Client: The target is a bacterial cysteine-rich domain-containing protein, possibly just one domain of it. The site spans helices, a short strand and neighboring loops.

Target sequence: MRAHLFIPCLVEDCQPEAAEAVAEVLERLDVEVRHPAGQTCCGQLAYKTGDIKNARRLAARYLDVFAEPGPVVCPSGSCVKMVHTYPELFAPGEPEHARAVDLAARTFEFCAFVVGLPGWADIGARLDIRVCYHGSCQLQGLPGVDAPRELLRGVRGLTLLEAERPDRCCGFGGVFSLQFSAVSEALAEDKCREILALDPDVLVSAEPSCLMNISGRLARLGRPLPALHVAQVLAAGMRKETPSWK

Starting nanobody: QVQLQESGGGLVQAGGSLRLSCAASEHYKYINAMGWFRQAPGKEREFVAAINYYIDSTYYADSVKGRFTISRDNAKRTQYLQMSSLKPEDTAVYYCAAVHIALNPPDEEEYDYWGQGTQVTVSS

Here is the predicted structure of the unmutated complex.
Amino acid sequence: MRAHLFIPCLVEDCQPEAAEAVAEVLERLDVEVRHPAGQTCCGQLAYKTGDIKNARRLAARYLDVFAEPGPVVCPSGSCVKMVHTYPELFAPGEPEHARAVDLAARTFEFCAFVVGLPGWADIGARLDIRVCYHGSCQLQGLPGVDAPRELLRGVRGLTLLEAERPDRCCGFGGVFSLQFSAVSEALAEDKCREILALDPDVLVSAEPSCLMNISGRLARLGRPLPALHVAQVLAAGMRKETPSWK
Amino acid sequence: QVQLQESGGGLVQAGGSLRLSCAASEHYKYINAMGWFRQAPGKEREFVAAINYYIDSTYYADSVKGRFTISRDNAKRTQYLQMSSLKPEDTAVYYCAAVHIALNPPDEEEYDYWGQGTQVTVSS
């Protein structure tokens, strides 16, 4: 099987190790990985701010970038949801509409893609670590919303910790939040205190924007915590090597 | 391993209705596409209907469009094929199929898991 990597701009610019881990996990599961050139932006910000003209332009570019057949795998639920919205940007009679439907149908969130692959159950991943998992509101509504937890539970020796309200939003930090408010900051601080009370070794999420927002707030509180994508934990578990993240 | 069990087949008069069910094992939660295929005696197996859970889309063969409806119950991990306005030409063994990822849900080669089939017979 051959898969095309959809690497969100936030991951490329701020979390390149997450992108490397995505590729490594897929390759260890016998998925041939391609990284198409010309990836810029999925168009989520333009779409959410009502700039439909630029959302259409950005979507049309991604139709070209991912024109080759095969699954498209992305380590961000929010970017996947944006691609699933692409058919709405084009009228059914436009040539782009059929291409948008095709791309939406073959674009998958990383954890949901991996959890069903042959050989995952027998990979024998092991990592002795205390993980606090943050469930992103961006994964709600996608199939396999529990896939990140299932994957993490498959790593022997891993202690999985979650806050009491694991599905609460992280307070909308990240690339697409231009509407920050005092309420949003208070939610982020409450989330940070819940995480710290669990005394984890690392913060883990399947959503890069949540990792950036929460880790940035922890650092501002003087309590920095390593923040990793689920793929990074899986890759380390597959190597059976305890990396130095602290 | 996903295991599929069809039910609801049988004998019905032309113009009648049947509802087929396909129940999957506990591991079904990582299945994102399911379909129905049918095979009449002496013919190749053909596509009937499919649903892609990941983008919530449905697909129908032209011969059944408007008469058959595919649906699902996420809580029960069961899909249904509601067949109405049945014709003698709909007589076949109906197979439920499933796969983790389907890029082209009408294509039977996409599917990894298959039920044993249930007979539907439509009499004149």
């Amino acid at each position: 099987m051959r898969a095309h990597l959809f690497i969100p701009c936030l991951v490329e610019d701020c979390q390149p190790e997450a992108a490397e881990a995505v590729a490594e996990v897929l390759e260890r599961l016998d998925v041939e990985v391609r990284h198409p050139a010309g990836q810029t932006c999925c168009g989520q910000l333009a779409y959410k701010t009502g700039d439909i003209k630029n959302a259409r332009r950005l979507a049309a570019r991604y139709l070209d970038v991912f024109a080759e057949p095969g699954p498209v795998v992305c380590p961000s639920g929010s970017c996947v949801k944006m691609v699933h919205t692409y058919p709405e940007l084009f009228a059914p009679g436009e040539p782009e509409h059929a291409r948008a439907v095709d791309l939406a149908a073959r674009t998958f969130e990383f954890c949901a893609f991996v959890v069903g692959l042959p050989g995952w159950a027998d990979i024998g991943a092991r990592l002795d670590i205390r993980v606090c998992y943050h469930g992103s509101c961006q994964l709600q509504g996608l199939p396999g919303v529990d896939a990140p937890r299932e994957l993490l539970r498959g790593v022997r020796g891993l202690t999985l910790l979650e806050a009491e309200r694991p599905d609460r939003c992280c307070g909308f930090g990240g690339v697409f939040s231009l509407q920050f408010s005092a309420v949003s900051e208070a939610l982020a601080e409450d989330k940070c205190r819940e995480i710290l009370a669990l005394d984890p070794d690392v913060l883990v999420s399947a959503e890069p924007s949540c990792l950036m927002n929460i880790s940035g707030r922890l650092a501002r509180l003087g309590r920095p915590l390593p923040a990793l994508h689920v793929a990074q934990v899986l890759a380390a578990g597959m190597r059976k090597e305890t990396p130095s993240w602290k | 391993q996903v295991q599929l069990q069809e039910s609801g087949g049988g004998l019905v008069q032309a113009g009648g209705s049947l509802r087929l069910s396909c129940a999957a094992s506990e591991h079904y939660k990582y299945i994102n596409a399911m379909g129905w295929f049918r095979q009449a005696p002496g013919k190749e197996r053909e596509f009937v209907a499919a649903i892609n859970y990941y983008i919530d889309s449905t697909y129908y063969a032209d011969s059944v469009k408007g008469r058959f409806t595919i649906s699902r119950d996420n809580a029960k991990r069961t899909q249904y094929l509601q067949m109405s306005s049945l014709k003698p030409e709909d007589t076949a063994v109906y197979y439920c199929a499933a796969v983790h990822i389907a890029l082209n849900p009408p294509d039977e080669e996409e599917y990894d898991y298959w039920g044993q089939g249930t007979q539907v017979t439509v009499s004149s």

How do they meet?

Consultant: Every structure and outcome here is computed, with no binding measurements behind it. Numbering runs sequentially along each chain, without an antibody scheme.

In CDR1, binder K29 and Y30 engage target E150. In CDR2, Y54 and I55 sit around target H84. In CDR3, H100 and I101 meet target F113, while L103 rests on target G70, P71 and R106.

Client: What does N52S/Y53E/Y54K/I55P do?

Consultant: It is predicted to diminish binding. Binder Y54 originally packs against target V80, H84, F108 and P143 and hydrogen-bonds to the E109 backbone. Lysine may suit that largely nonpolar patch poorly, but this rewritten CDR2 yields no reliable pose to check.

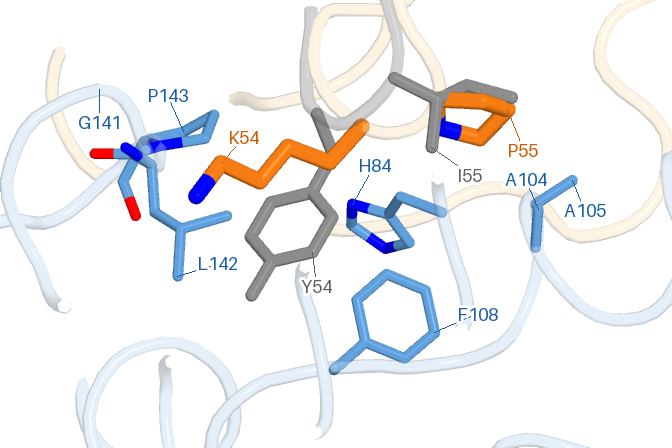
Y54K/I55P is overlaid on the earlier pose near target H84, F108 and P143, with old side chains gray, new ones orange and target residues blue. Here and below, any dashes link polar atoms that lie close in one sampled model; only those that persist from model to model count as bonds in the text.

Client: And I55Y/L103S?

Consultant: The calculation disfavors it. It enlarges the side chain facing target H84, A104 and A105 and removes the leucine covering target P71. The new placement is uncertain, so neither substitution can be singled out.

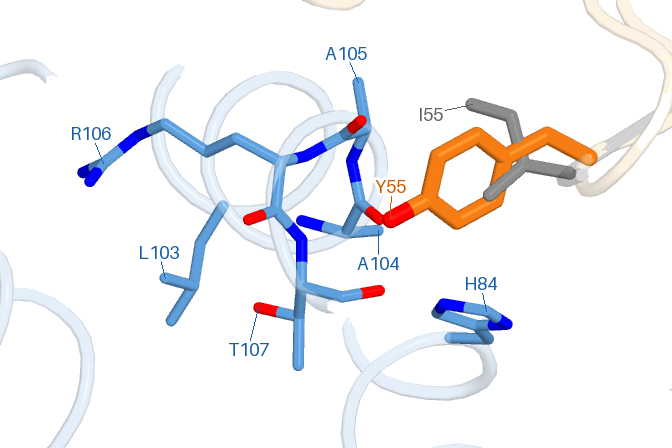
I55Y is superimposed on the earlier pose beside target H84, A104 and A105.

Client: What about Y30H/I55Y?

Consultant: This pair is also disfavored. Binder Y30 lies against target V115, A147 and E150. Histidine offers a smaller ring, though without a dependable pose its contacts are unknown.

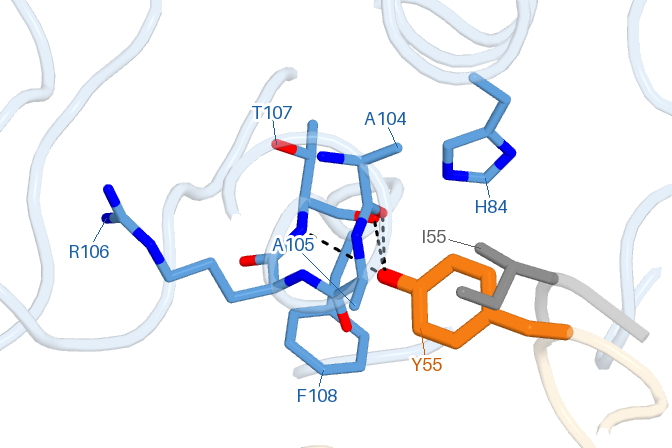
I55Y appears with target H84, A104, A105 and F108.

Client: How does I55Y/D112E fare?

Consultant: It is predicted to diminish binding, leaving the starting design as the incumbent. Binder D112, in CDR3, has no stable target contact, and glutamate keeps its charge. The modelled complex is too uncertain to explain the decline.

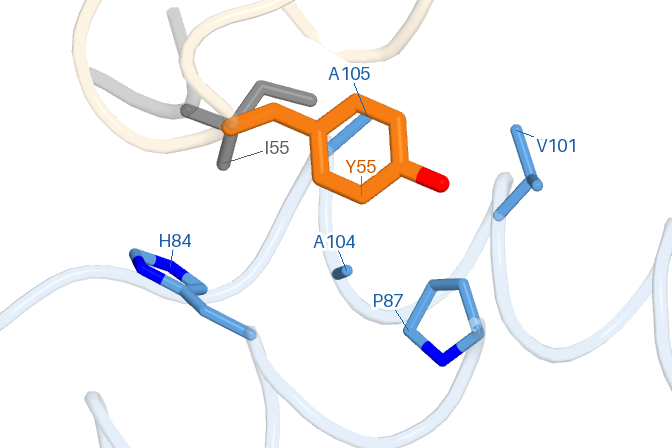
I55Y is shown among target H84, P87, V101 and A104.

Client: And Y53L/I55Y/L103S/D112E?

Consultant: This design is predicted to boost binding greatly and becomes the incumbent. Binder Y55 packs against target H84, A104 and A105, as isoleucine did. L53 only grazes target P143, S103 gives up the leucine's contacts, and E112 makes no lasting ones. Elsewhere, binder N32 gains target F108, I101 gains target M1, and Y54 exchanges target V80 for A112.

Y53L is the only substitution not seen before. A smaller neighbor might let Y54 and Y55 settle together, but the credit belongs to the combination.

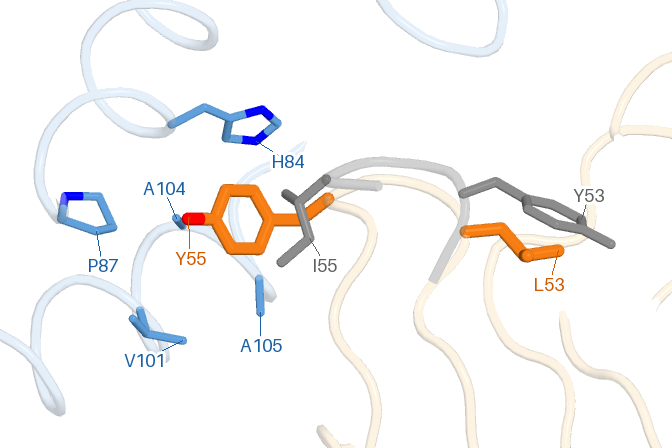
I55Y/Y53L is shown with target H84, P87, A104 and A105.

Client: From there, what does Y30L/Y54V/Y55I/H100Y do?

Consultant: The calculation strongly disfavors it, and no trustworthy pose emerges. Both Y54 and H100 of the binder hydrogen-bond to target backbone, at E109 and F113 respectively. Valine's side chain cannot make such a bond, and tyrosine has a different reach from histidine, so either change could contribute.

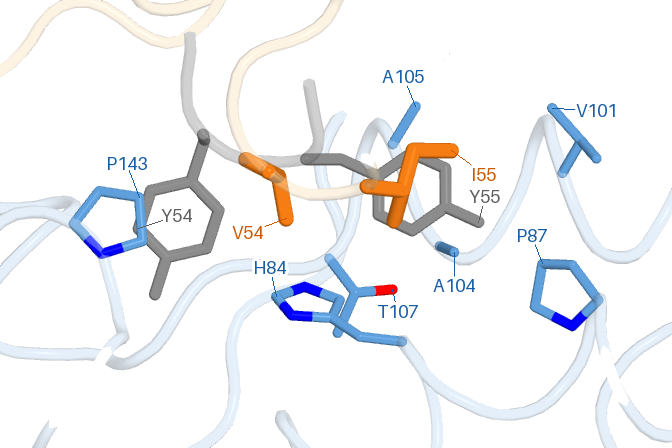
Y54V/Y55I appears near target H84, A104, A105 and P143.

Client: What about Y30W/L53V/Y54F/Y59F?

Consultant: It is predicted to diminish binding sharply. Phenylalanine keeps the ring of binder Y54 but lacks the hydroxyl for bonding to target E109. That is one plausible cost, and tryptophan's bulk near target V115 is another. The pose is unresolved.

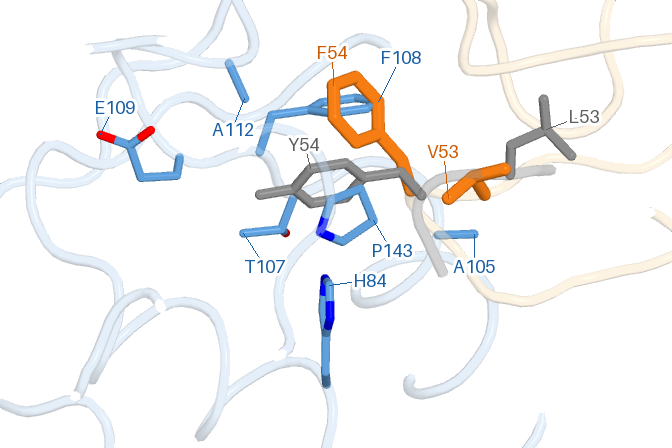
Y54F/L53V is laid onto the earlier pose by target H84, F108, E109 and P143.

Client: And S57Y/I101N?

Consultant: It is heavily disfavored. Binder I101 fills a hydrophobic patch formed by target M1, P71, F108 and F113. Asparagine loses P71 and F108 and bonds to the F113 backbone, while binder H100 loses its own bond there. Binder Y57 picks up target V101, but the new contacts apparently cannot repay those losses.

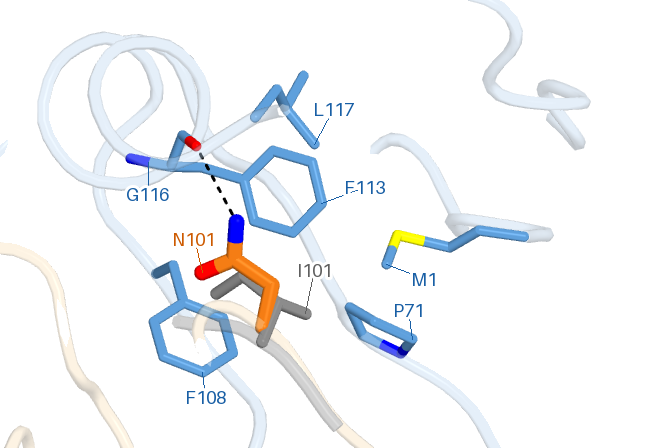
I101N is shown amid target M1, P71, F108 and F113.

Client: What happens with L53E/Y55I/I101Y/N104D?

Consultant: This design is predicted to diminish binding substantially. Tyrosine may be too large for the patch that binder I101 occupies, and two acidic groups arrive at the edge of the interface. With no credible pose, both explanations remain guesses.

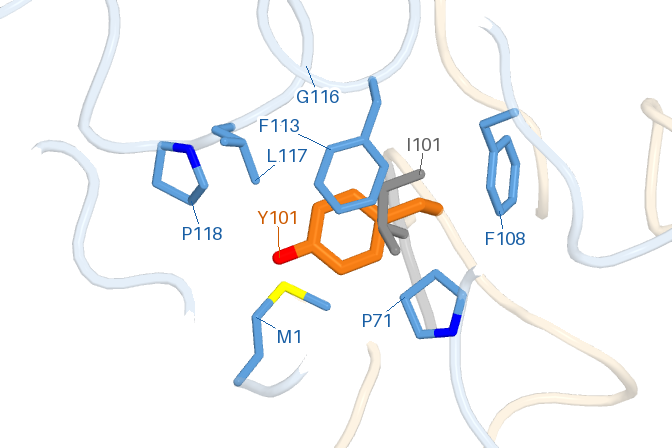
I101Y appears beside target M1, P71, F108 and F113.

Client: How about M34V/Y55I?

Consultant: The calculation strongly disfavors it. Binder position 34 has no steady target contact either way. I55 keeps target A104 and A105 but trades H84 for V101, and binder Y54 loses target A112. This suggests that a ring against target H84 matters, although M34V could also act through the nanobody's fold.

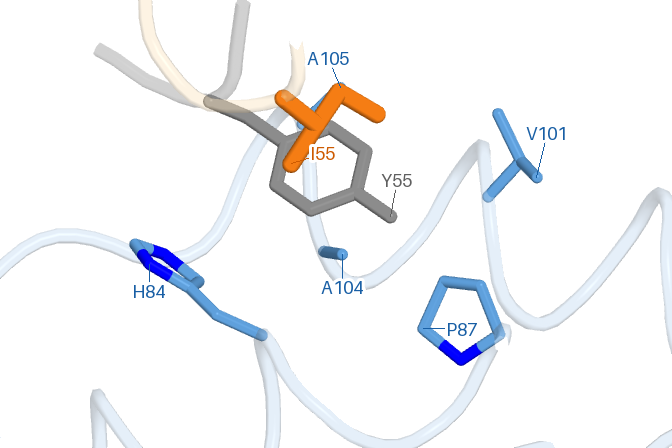
Y55I is drawn with target H84, V101, A104 and A105.

Client: And N32L/P106E?

Consultant: It is predicted to boost binding and becomes the incumbent. In CDR1, L32 packs against target F108 as asparagine did, and a nonpolar side chain plausibly suits that ring better. Binder position 106 has no persistent contact before or after, while I101 loses target P71. The two substitutions' effects cannot be separated.

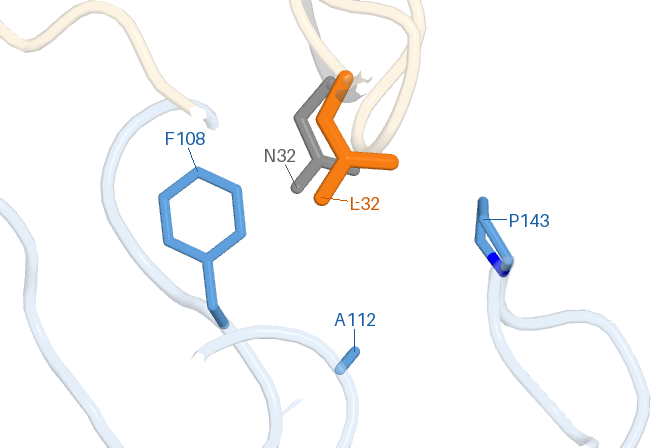
N32L is shown near target F108, A112 and P143.

Client: What does L53M/Y54F do?

Consultant: It is strongly disfavored, with no reliable placement. Binder L53 only brushes target P143, so suspicion falls again on the Y54 hydroxyl and its bond to the target E109 backbone. Methionine may still contribute.

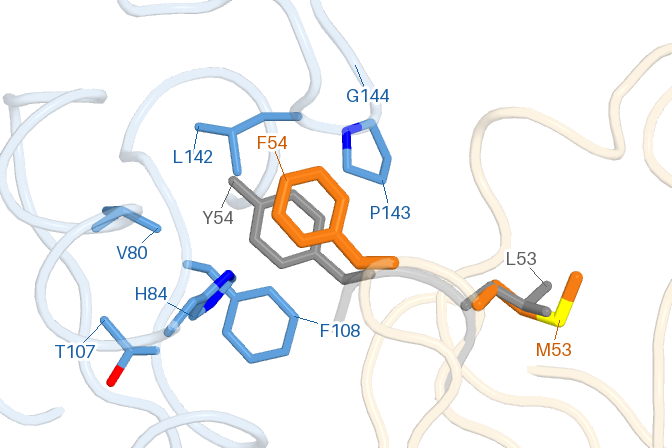
Y54F/L53M is overlaid on the earlier pose near target H84, F108 and P143.

Client: What about Y30H/P105V?

Consultant: The calculation favors it, making it the incumbent. Binder H30 keeps the packing against target V115 and G116 and the hydrogen bond to E150. V105 makes no stable contact, yet binder I101 regains target P71, and S103 now meets target G70 and P71. Removing proline may let CDR3 settle closer. Y30H appears earlier in a disfavored pair, so its value may depend on context.

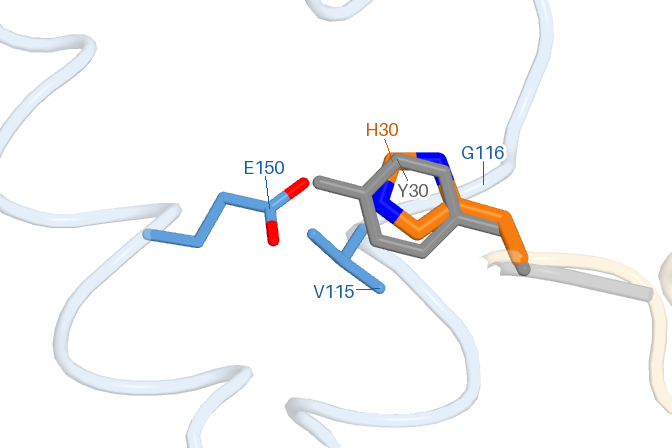
Y30H appears with target V115, G116 and E150.

Client: And H30Y/L32Q/M34V/Y55I?

Consultant: It is predicted to diminish binding markedly. Binder Y30 actually reaches more of the target, adding G144, D146 and A147, while Q32 and I55 keep their predecessors' partners. However, binder H100 loses target L117, and S103 loses target P71. A polar group against target F108 or the missing ring at binder position 55 may hurt, but the contacts alone do not explain so large a drop.

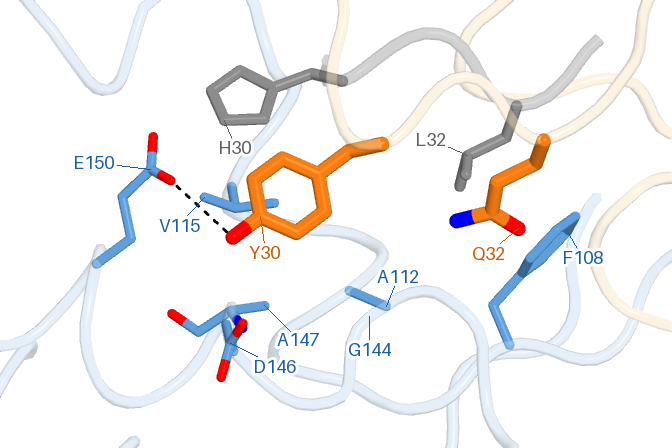
H30Y/L32Q is shown with target F108, V115, A147 and E150.

Client: How does K29T/Y54L fare?

Consultant: The calculation heavily disfavors it. Threonine cannot reproduce the salt bridge from binder K29 to target E150, and leucine lacks both the ring and hydroxyl of binder Y54. Either loss could matter, and no convincing pose distinguishes them.

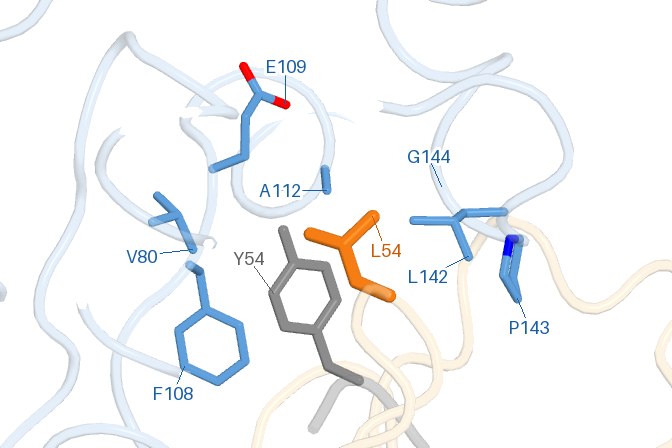
Y54L appears among target V80, F108, E109 and P143.

Client: Which design is best overall?

Consultant: The one carrying Y30H/N32L/Y53L/I55Y/L103S/P105V/P106E/D112E. The calculation favors it far above the start, and its interface is confidently predicted.

Final sequence: QVQLQESGGGLVQAGGSLRLSCAASEHYKHILAMGWFRQAPGKEREFVAAINLYYDSTYYADSVKGRFTISRDNAKRTQYLQMSSLKPEDTAVYYCAAVHIASNVEDEEEYEYWGQGTQVTVSS

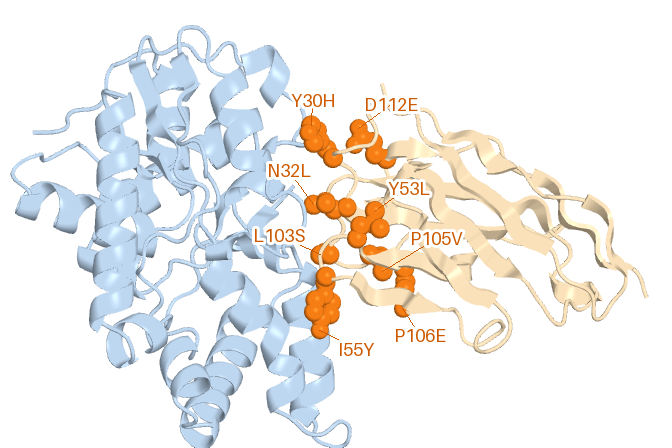
The whole final complex shows the target in pale blue and the binder in pale orange, with side chains that differ from the start as orange spheres.

Client: What does this target want from a binder?

Consultant: The predictions favor a nonpolar center supported by hydrogen bonds to the target backbone. In CDR2, that means tyrosine at 54, covering target H84, F108 and P143 while bonding to E109. Tyrosine at 55 lies against target H84, A104 and A105, though it is favored only in designs that also carry L53. Binder N52 adds a bond to the target A105 backbone.

Aliphatic side chains at binder 32 and 101 suit target F108, and binder H100 bonds to the backbone of target A112, F113 and G116. At the edge, target E150 pairs with a positive charge at binder 29 and a hydrogen-bonding ring at 30.

The predictions argue against replacing binder Y54, even with phenylalanine, putting asparagine or tyrosine at 101, or returning Y55 to isoleucine. Because these substitutions all come in groups, each preference is an inference from combinations.